The target is SepF, a cell division protein from an unclassified Methanobrevibacter, a methane-producing archaeon. The binder is a nanobody, a single antibody domain that grips mainly with three loops, CDR1, CDR2 and CDR3. Both chains are numbered sequentially from their first residue shown.

Target sequence: MITPEQSFYEIVLIRPKTLDDINYMVDQILEEKNPIIVDLSFLEKESEANFKLAGDKIRQMRTKYGAQALLLTRSEDKNLIILSPRKVKLVNKG

Starting binder sequence: EVQLVESGGGLVQAGGSLRLSCVASGITVSDDAMAWYRQPPGNERDWVATIGNGGPSYADSVKGRFTVSRDNAKNTLYLQMNSLEPEDTATYYCWDILWSIWGQGTLVTVSS

A model of the two together, with the target as the first chain:
């Protein structure tokens, strides 16, 4: 019997709304070593404190753990960045 | 230490123009997404414009009137504001989201 091996890679899109969502973002980079797309628009509009906290966490991951970040798009309703762990390079081919 | 220092604000009549500057130290403005926000008196802080590697983006209320740009040699972010309206009156802040840091702000007052 031949059992096909299936694998897939997921990149999660999250729009953080709570502290738990911010913690999930951090865990994906630091613990799970997965890239993640983050829409900061809810925090930016609804919670200045959590918007600041998310920014501080992204900075810490970049400066202390070698994470990378790139702005994907910004509009009235979207503030999308992609975050990657150190070993997943982000390349902007322009 | 990372710092952002805004300048160029002042009093201007409706229809006038101003150029704001944000001088950065401790970071390289060319590599990060940089943004302008504004806080009207007694109101919440609103996004105005962002410039990243994909170019600029603008809030609907300022499209066609404001232009964000940067001068990498001077490590400076600019906001050119034309056709100013009294509703543009606010303290304008420079922001680097990846460093999570604000400047002190520069006040723009647009009189009728």
């Amino acid at each position: 019997m031949i059992t096909p091996e299936q694998s897939f890679y997921e990149i999660v899109l999250i729009r953080p709304k709570t502290l738990d969502d911010i913690n999930y973002m951090v865990d994906q980079i630091l613990e799970e070593k997965n890239p993640i797309i983050v829409d900061l628009s809810f925090l930016e509009k609804e919670s200045e404190a959590n918007f600041k906290l998310a920014g501080d966490k992204i900075r810490q991951m970049r400066t202390k753990y070698g994470a990378q970040a790139l702005l994907l798009t910004r509009s009235e309703d979207k503030n999308l960045i992609i975050l990657s762990p150190r070993k997943v390079k982000l390349v902007n081919k322009g | 230490e990372v710092q952002l220092v805004e300048s160029g604000g002042g009093l201007v009549q409706a229809g006038g123009s101003l150029r704001l500057s944000c001088v950065a130290s401790g970071i390289t403005v060319s590599d990060d997404a940089m943004a302008w926000y504004r806080q009207p008196p007694g109101n919440e802080r609103d996004w105005v414009a962002t410039i990243g590697n994909g170019g600029p983006s603008y809030a609907d209320s300022v499209k066609g009137r404001f232009t964000v740009s940067r001068d990498n040699a001077k490590n400076t972010l600019y906001l050119q504001m034309n056709s100013l309206e009294p509703e543009d009156t606010a303290t304008y802040y420079c922001w680097d989201i990846l460093w999570s840091i604000w400047g002190q702000g520069t006040l723009v007052t647009v009189s009728s």

The site joined helix residues of the target, including E44, K52, D56, R59 and R62, to strand residues such as A69, L71 and R74. It therefore offered both charge and grease. In the starting design, the binder's CDR3 lay along the helices: L98 packed on R62 and A69, W99 on R59 and T63, and S100 hydrogen-bonded to D56. CDR2 and the framework residue W47 met R74, while framework residues Y37 and R45 faced E44 and E48.

All structures here were computed, and whether binding rose or fell was likewise predicted, never measured. In each round, the replacements were in the binder and were judged against the best design so far.

## Round 1: positions 53, 99 and 100

The replacements were N to V at position 53 in CDR2, and W to Y at position 99 and S to N at position 100 in CDR3. N53 had only grazed the target's L70 and N92. W99 packed on R59 and T63, and S100 held K52, G55 and D56 by packing and hydrogen bonds.

For this trio, predicted binding to the target was much lower, so the starting design remained the best so far. V53 packed on L70 and N92, and Y99 reached R59, R62 and T63. N100 kept a hydrogen bond to D56 but no longer packed on it. That loss may have mattered, though the contacts alone don't explain so large a drop.

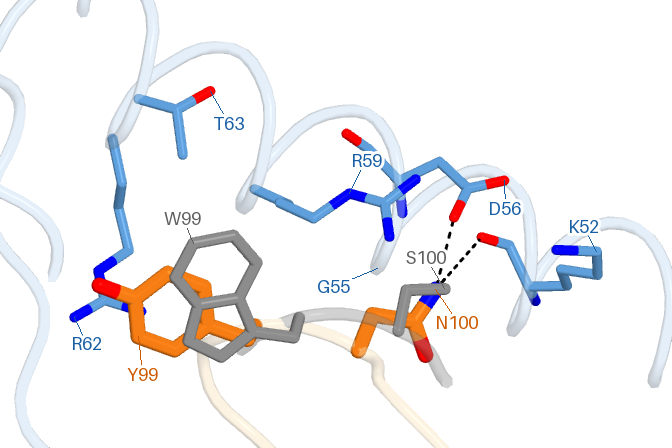
W99Y and S100N beside the target's K52, G55, D56, R59, R62 and T63, with old side chains in gray, new ones in orange and target residues in blue. Dashes in these pictures mark polar contacts in a single prediction; some don't hold up in repeat predictions, and the text doesn't count them.

## Round 2: positions 97, 99 and 100

Three CDR3 replacements came next: I to L at position 97, W to Q at position 99 and S to D at position 100. I97 made only slight contact with the target's L40 and N79. W99 and S100 had the contacts described in round 1.

Note on this set: predicted binding went down sharply, and the starting design was kept. The model gave no reliable placement, so no new contacts could be read. One plausible problem was charge, since D100 would put an acid near the target's D56.

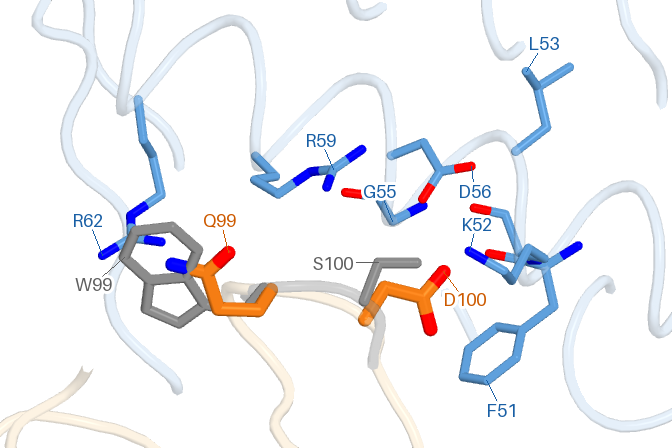
W99Q and S100D laid onto the earlier design's pose, near the target's K52, D56, R59 and R62.

## Round 3: positions 32 and 98

D was changed to E at position 32 in CDR1, and L to F at position 98 in CDR3. D32 had no steady contact with the target. L98 packed on R62 and A69, and its backbone hydrogen-bonded to R62.

As far as binding the target goes, the pair was predicted to be beneficial, and it became the best design so far. F98 kept the old contacts and added L70 and I81, while E32 just reached R62. S100 lost its hydrogen bonds to D56. The larger aromatic ring probably suited this greasy patch, though E32 was not tested separately.

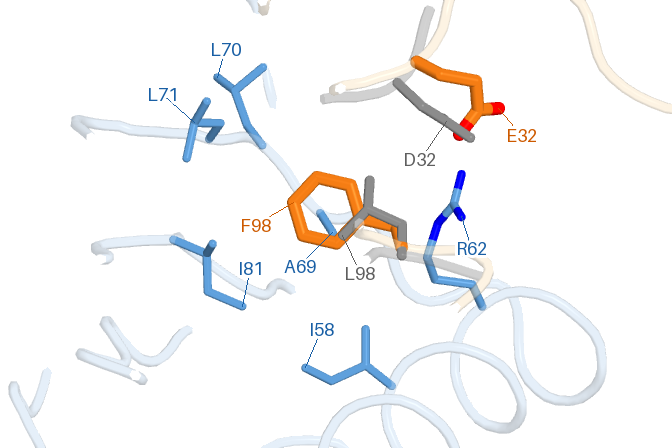
D32E and L98F beside the target's R62, A69, L70 and I81.

## Round 4: positions 53 and 98

N became F at position 53, and F became V at position 98. N53 still made only light contact with the target's L70 and N92, whereas F98 covered R62, A69, L70 and I81.

The likely effect of the pair was that binding got far weaker, by prediction, so the round 3 design stayed in place. No dependable pose emerged. Valine is smaller than phenylalanine and probably filled the greasy patch less well, but F53 may have contributed too.

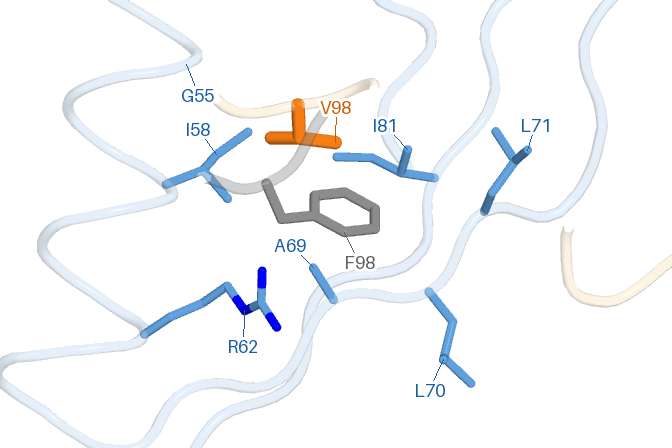
F98V beside the target's R62, A69, L70, L71 and I81.

## Round 5: positions 50 and 57

Both replacements fell in CDR2: T to P at position 50 and S to G at position 57. T50 packed on the target's R74, and the side chain of S57 hydrogen-bonded to R74's backbone.

The predicted change in binding was a large decrease, and the round 3 design was retained. The variant's placement was too uncertain to read. Glycine has no side chain with which to replace serine's hydrogen bond, a likely part of the loss. The share due to P50 is unknown.

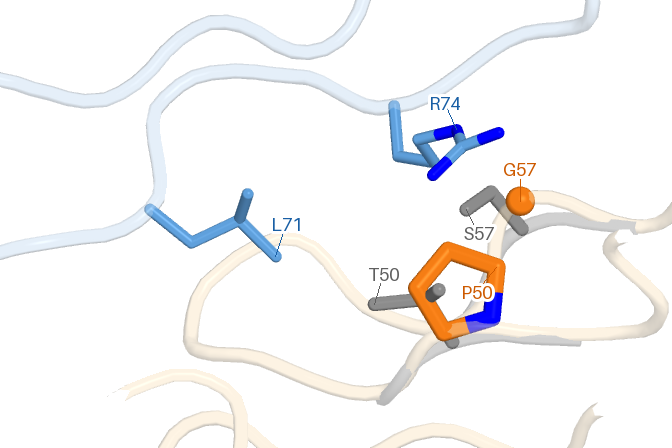
T50P and S57G laid onto the earlier design's pose, beside the target's L71 and R74.

## Round 6: positions 53, 97 and 99

N was replaced by Q at position 53, I by E at position 97 and W by F at position 99. N53 and I97 had only slight contacts, I97's being with the target's L71. W99 packed on R59 and T63, and its backbone hydrogen-bonded to R59.

For this trio, predicted binding to the target was higher, and it became the best design so far. Q53 packed on L70, E97 hydrogen-bonded to N79, and F99 kept all of W99's contacts. S57 also packed on R74. Swapping a greasy side chain for a polar one beside polar N79 probably helped, although the three were not separated.

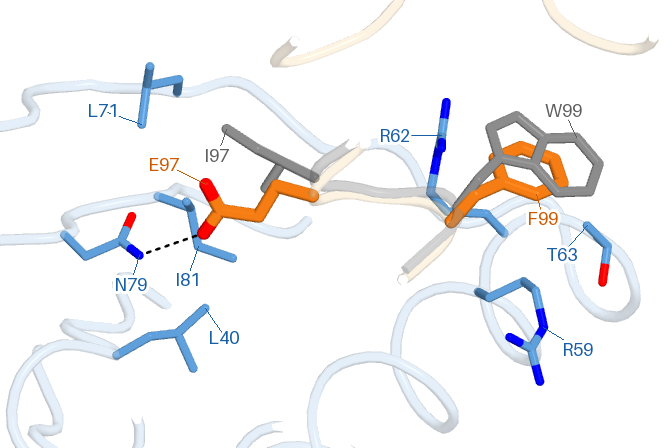
I97E and W99F beside the target's L40, N79, R59 and T63.

## Round 7: positions 98 and 99

F was changed to L at position 98 and F to W at position 99, restoring the starting residues at both. F98 now packed on the target's R62, A69, L70, L71 and I81, and F99 on R59 and T63. The backbones of the two hydrogen-bonded to R62 and R59 respectively.

Note on the pair: predicted binding went down sharply, leaving the round 6 design as the best so far. L98 lost L70 and L71, W99 lost its backbone hydrogen bond, and Y37 lost one to R74. Leucine's smaller side chain probably covered less of the greasy patch.

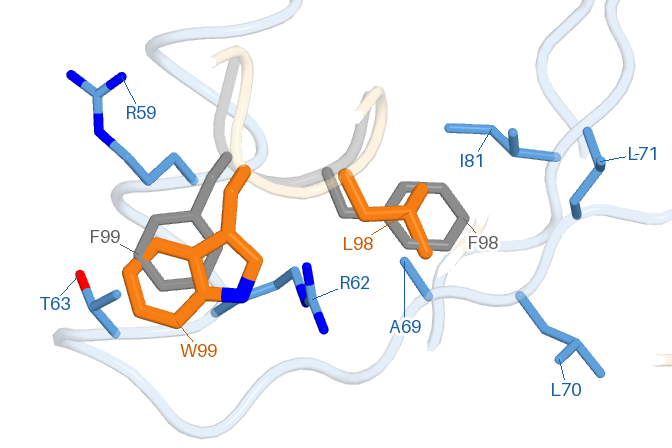
F98L and F99W beside the target's R59, R62, T63, L70 and L71.

## Round 8: positions 52 and 99

This round paired G to W at position 52 in CDR2 with F to N at position 99. G52 had scarcely met the target's L71, while F99 packed on R59 and T63.

As far as binding the target goes, the pair was predicted to be neutral, and the round 6 design was carried forward unchanged. W52 packed on L71, T73 and R74 and hydrogen-bonded to L71's backbone. N99 kept only its backbone hydrogen bond to R59. Q53 exchanged its packing on L70 for a hydrogen bond to N92. The broad new contacts of W52 may have offset the packing lost at position 99.

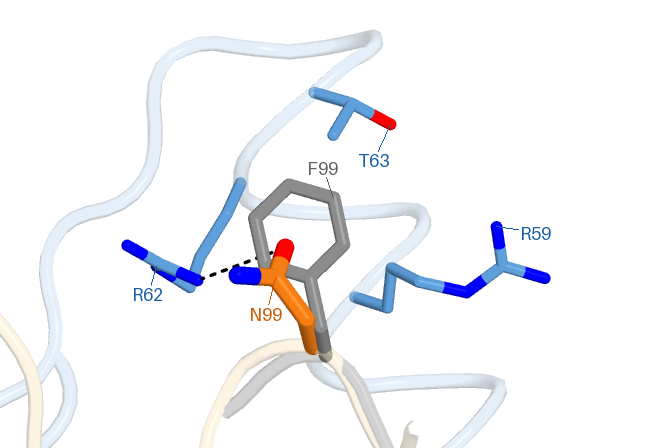
F99N beside the target's R59, R62 and T63.

## Round 9: positions 31, 33 and 50

D became E at position 31 and A became W at position 33, both in CDR1, and T became M at position 50 in CDR2. D31 lightly touched the target's R62, A33 packed on L71, and T50 packed on R74.

The likely effect of the three was that binding got far weaker, by prediction, and the round 6 design stood. The model could not place the variant with confidence. Tryptophan is much larger than alanine and may not have fitted where A33 met L71.

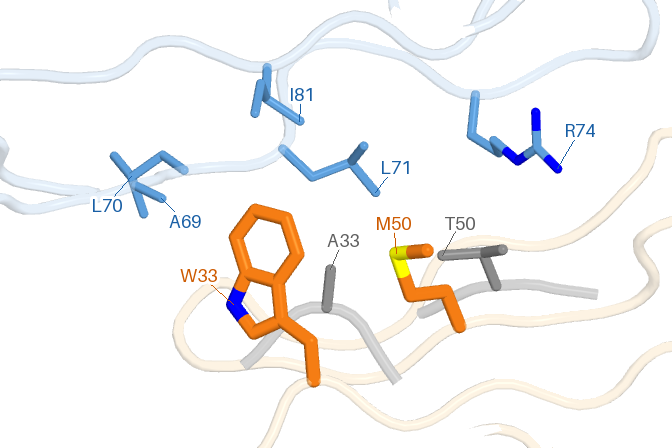
A33W and T50M beside the target's L70, L71 and R74.

## Round 10: positions 53, 98 and 100

The replacements were Q to R at position 53, F to L at position 98 and S to N at position 100. Q53 packed on the target's L70, F98 covered the greasy patch and R62, and S100 packed on G55.

The predicted change in binding was a large decrease, so the round 6 design remained. No trustworthy contacts were available. The smaller leucine is again a plausible cause, but the other two changes can't be excluded.

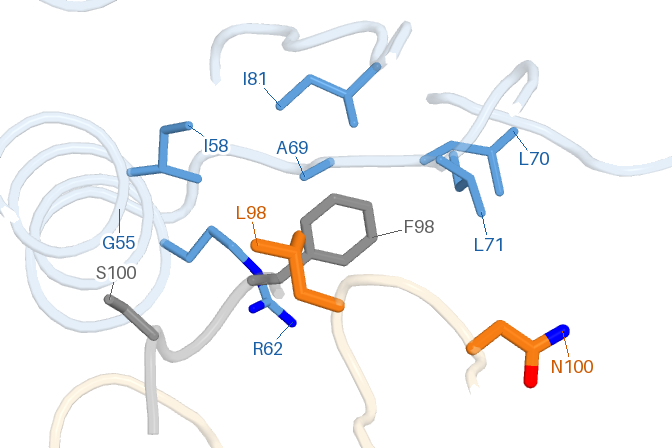
F98L and S100N beside the target's G55, R62, A69, L70 and L71.

## Round 11: positions 32, 50 and 98

E was changed to K at position 32, T to R at position 50 and F to L at position 98. E32 now formed a salt bridge with the target's R62, T50 packed on R74, and F98 covered its usual patch.

For this trio, predicted binding to the target was much lower, and the round 6 design was kept. The pose was unreliable. K32 would have set positive charge against R62, and R50 against R74, so repulsion probably contributed.

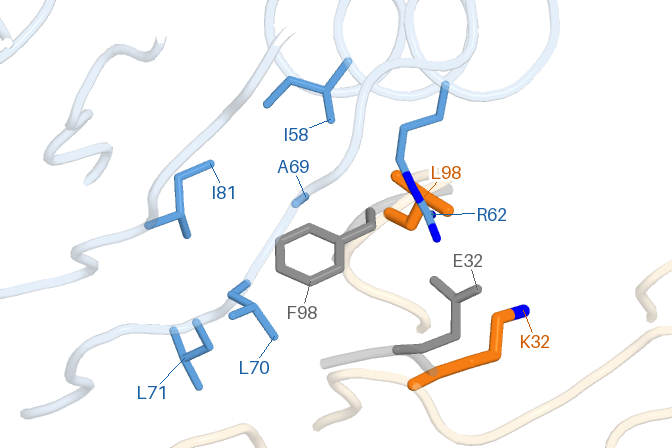
E32K and F98L laid onto the earlier design's pose, near the target's R62, L70 and L71.

## Round 12: positions 32 and 59

E was replaced by D at position 32, and A by K at position 59 in CDR2. E32 held its salt bridge with the target's R62, while A59 only brushed E76.

Note on the pair: predicted binding went down, and the round 6 design was retained. D32 kept the salt bridge, and K59 packed on E76 and formed another with it. These contacts look favorable and don't explain the loss.

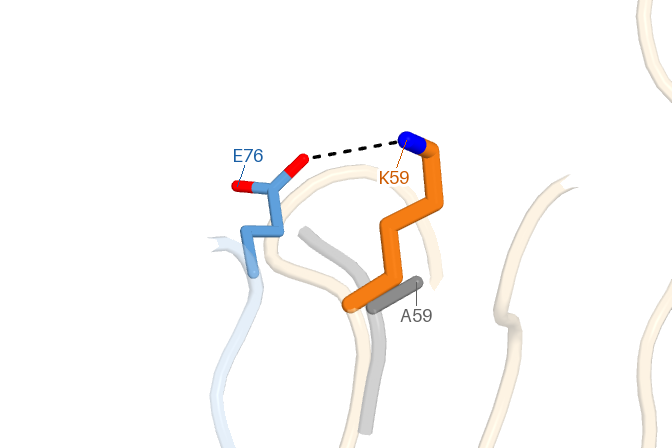
A59K beside the target's E76.

## Round 13: positions 29, 54 and 100

V became I at position 29 in CDR1, G became L at position 54 in CDR2, and S became A at position 100 in CDR3. V29 had no steady contact, G54 just met the target's N92, and S100 packed on G55.

As far as binding the target goes, the set was predicted to be beneficial and became the best design so far. A100 packed on G55 and D56, and its backbone hydrogen-bonded to K52. L54 lightly touched L71, L72 and N92, T50 gained packing on L71, and Q53 gained a hydrogen bond to N92. I29 still touched nothing steadily. Small, nonpolar alanine probably suited close packing beside G55, but no single change can take the credit.

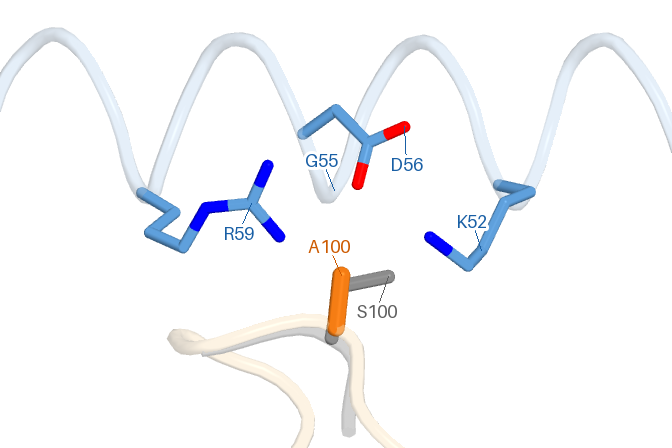
S100A beside the target's K52, G55 and D56.

## Round 14: positions 32 and 98

E was changed to N at position 32 and F to L at position 98. E32 formed the salt bridge with the target's R62, and F98 packed on R62, A69, L70, L71 and I81.

The likely effect of the pair was that binding got weaker, by prediction, so the round 13 design stood. N32 only grazed R62, and L98 kept packing on just A69 and I81. E97 gained packing on I81, but T50 lost L71. Neutral asparagine could not form the salt bridge, a probable part of the loss.

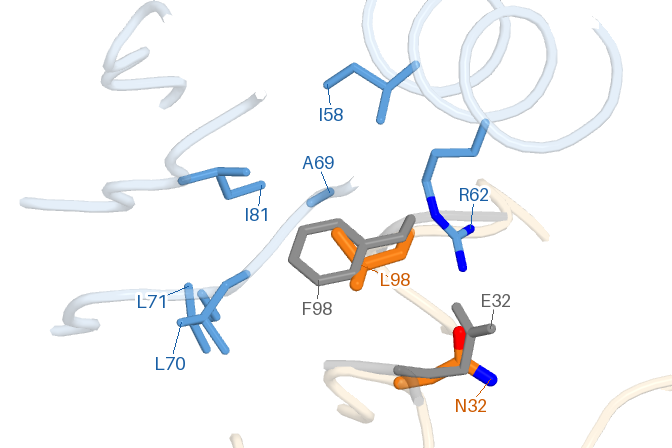
E32N and F98L beside the target's R62, A69, L70, L71 and I81.

## Round 15: positions 97, 99 and 100

Three CDR3 residues changed: E to I at position 97, F to G at position 99 and A to S at position 100. E97 packed on the target's L40 and hydrogen-bonded to N79, F99 packed on R59 and T63, and A100 packed on G55 and D56.

The predicted change in binding was a large decrease, and the round 13 design was kept. I97 had no steady contact and G99 scarcely any. S100 regained hydrogen bonds to D56, but its backbone lost the one to K52. Without a side chain, G99 could not replace the packing of F99, which probably hurt.

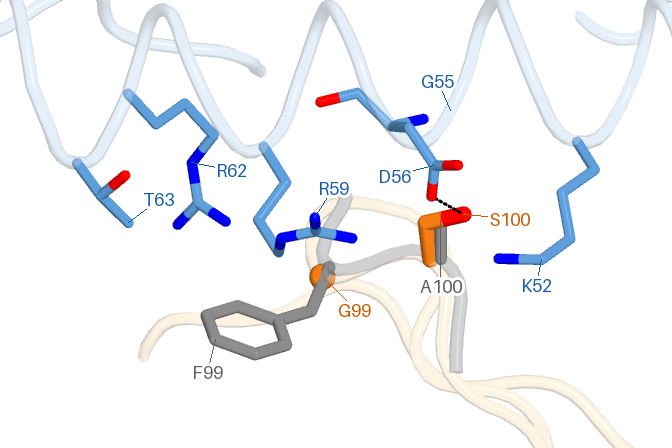
F99G and A100S beside the target's K52, G55, D56, R59 and T63.

## Round 16: positions 54, 97 and 98

L became M at position 54, E became Y at position 97 and F became Y at position 98. L54 lightly touched the target's L71, L72 and N92, while E97 and F98 had the contacts described above.

For this trio, predicted binding to the target was lower, and the round 13 design remained. M54 changed little. Y97 hydrogen-bonded to R74 and N79, and Y98 to L71's backbone, but Y98 lost I81 and its backbone bond to R62. W47, T50 and Q53 each lost a contact too. Tyrosine's polar hydroxyl may have suited the greasy patch less well than phenylalanine.

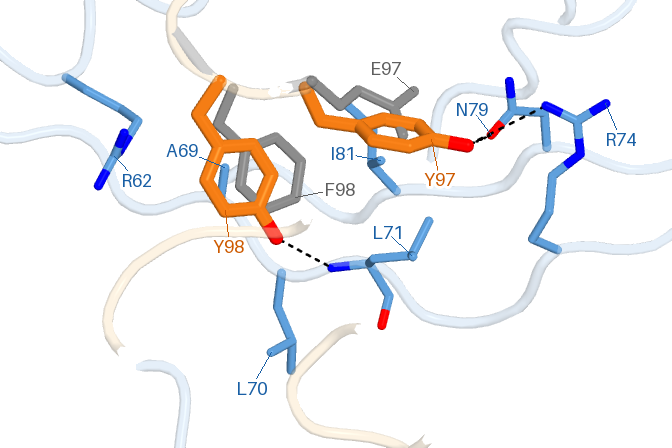
E97Y and F98Y beside the target's R62, L70, L71, R74 and N79.

## Round 17: positions 33, 97 and 99

The replacements were A to P at position 33, E to D at position 97 and F to A at position 99. A33 packed on the target's L71, E97 met L40 and N79, and F99 packed on R59 and T63.

Note on this set: predicted binding went down, and the round 13 design was kept. P33 still packed on L71, but D97 barely reached N79, and A99 kept only its backbone hydrogen bond to R59. T50 also lost L71. The shorter side chains at positions 97 and 99 probably gave up useful contact.

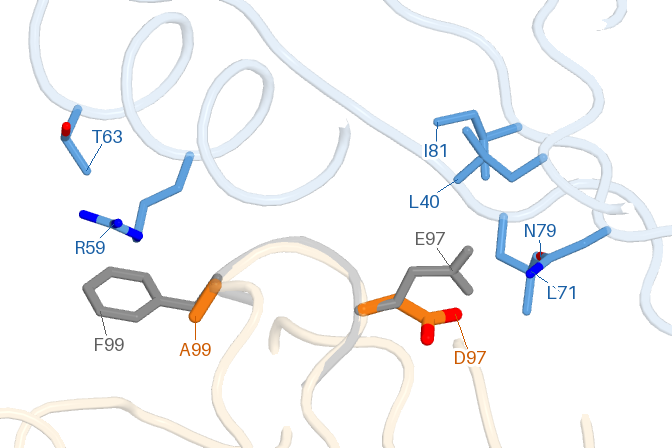
E97D and F99A beside the target's L40, N79, R59 and T63.

## The final design

The round 13 design was the overall best, with predicted binding far stronger than the starting design's. It carried V29I, D32E, N53Q, G54L, I97E, L98F, W99F and S100A.

Final binder sequence: EVQLVESGGGLVQAGGSLRLSCVASGITISDEAMAWYRQPPGNERDWVATIGQLGPSYADSVKGRFTVSRDNAKNTLYLQMNSLEPEDTATYYCWDEFFAIWGQGTLVTVSS

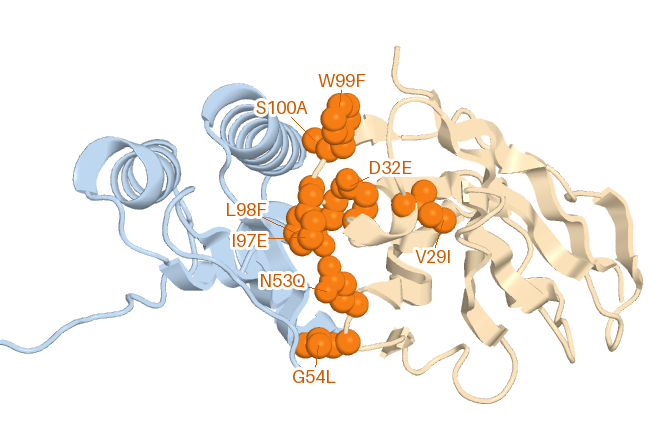
The whole final complex, with the target in pale blue, the binder in pale orange and the side chains that differ from the start as orange spheres.

## What this target wants from a binder

The predictions favor an aromatic, nonpolar side chain at binder position 98, against the target's A69, L70, L71 and I81. Leucine, valine and tyrosine there all appeared in weaker designs, though always with other changes. Position 99 favors phenylalanine over R59 and T63. Asparagine was tolerated only alongside W52, and glycine and alanine gave up the packing.

At position 97, glutamate suits N79 and L40; aspartate fell short, and isoleucine lost contact. At position 32, an acid pairs with R62. Lysine and asparagine came with losses, but so did aspartate, even with its salt bridge intact. Position 100 favors a small residue beside G55 and D56, with alanine in the best design.

In CDR2, the predictions favor keeping T50 and S57 against R74, with glutamine at position 53 near L70 and N92. A33 should probably stay small against L71. The framework residues Y37, W47 and D60 also touch the target, but they were never varied, so their importance is untested.

The designs to avoid place positive charge near R62 or R74, an acid near D56, or too small a side chain at positions 98 and 99. An added contact is no guarantee either: K59 gained a salt bridge with E76 in a design predicted to bind less well. Because most replacements were tested together, these lessons are predicted tendencies, not proven rules for single residues.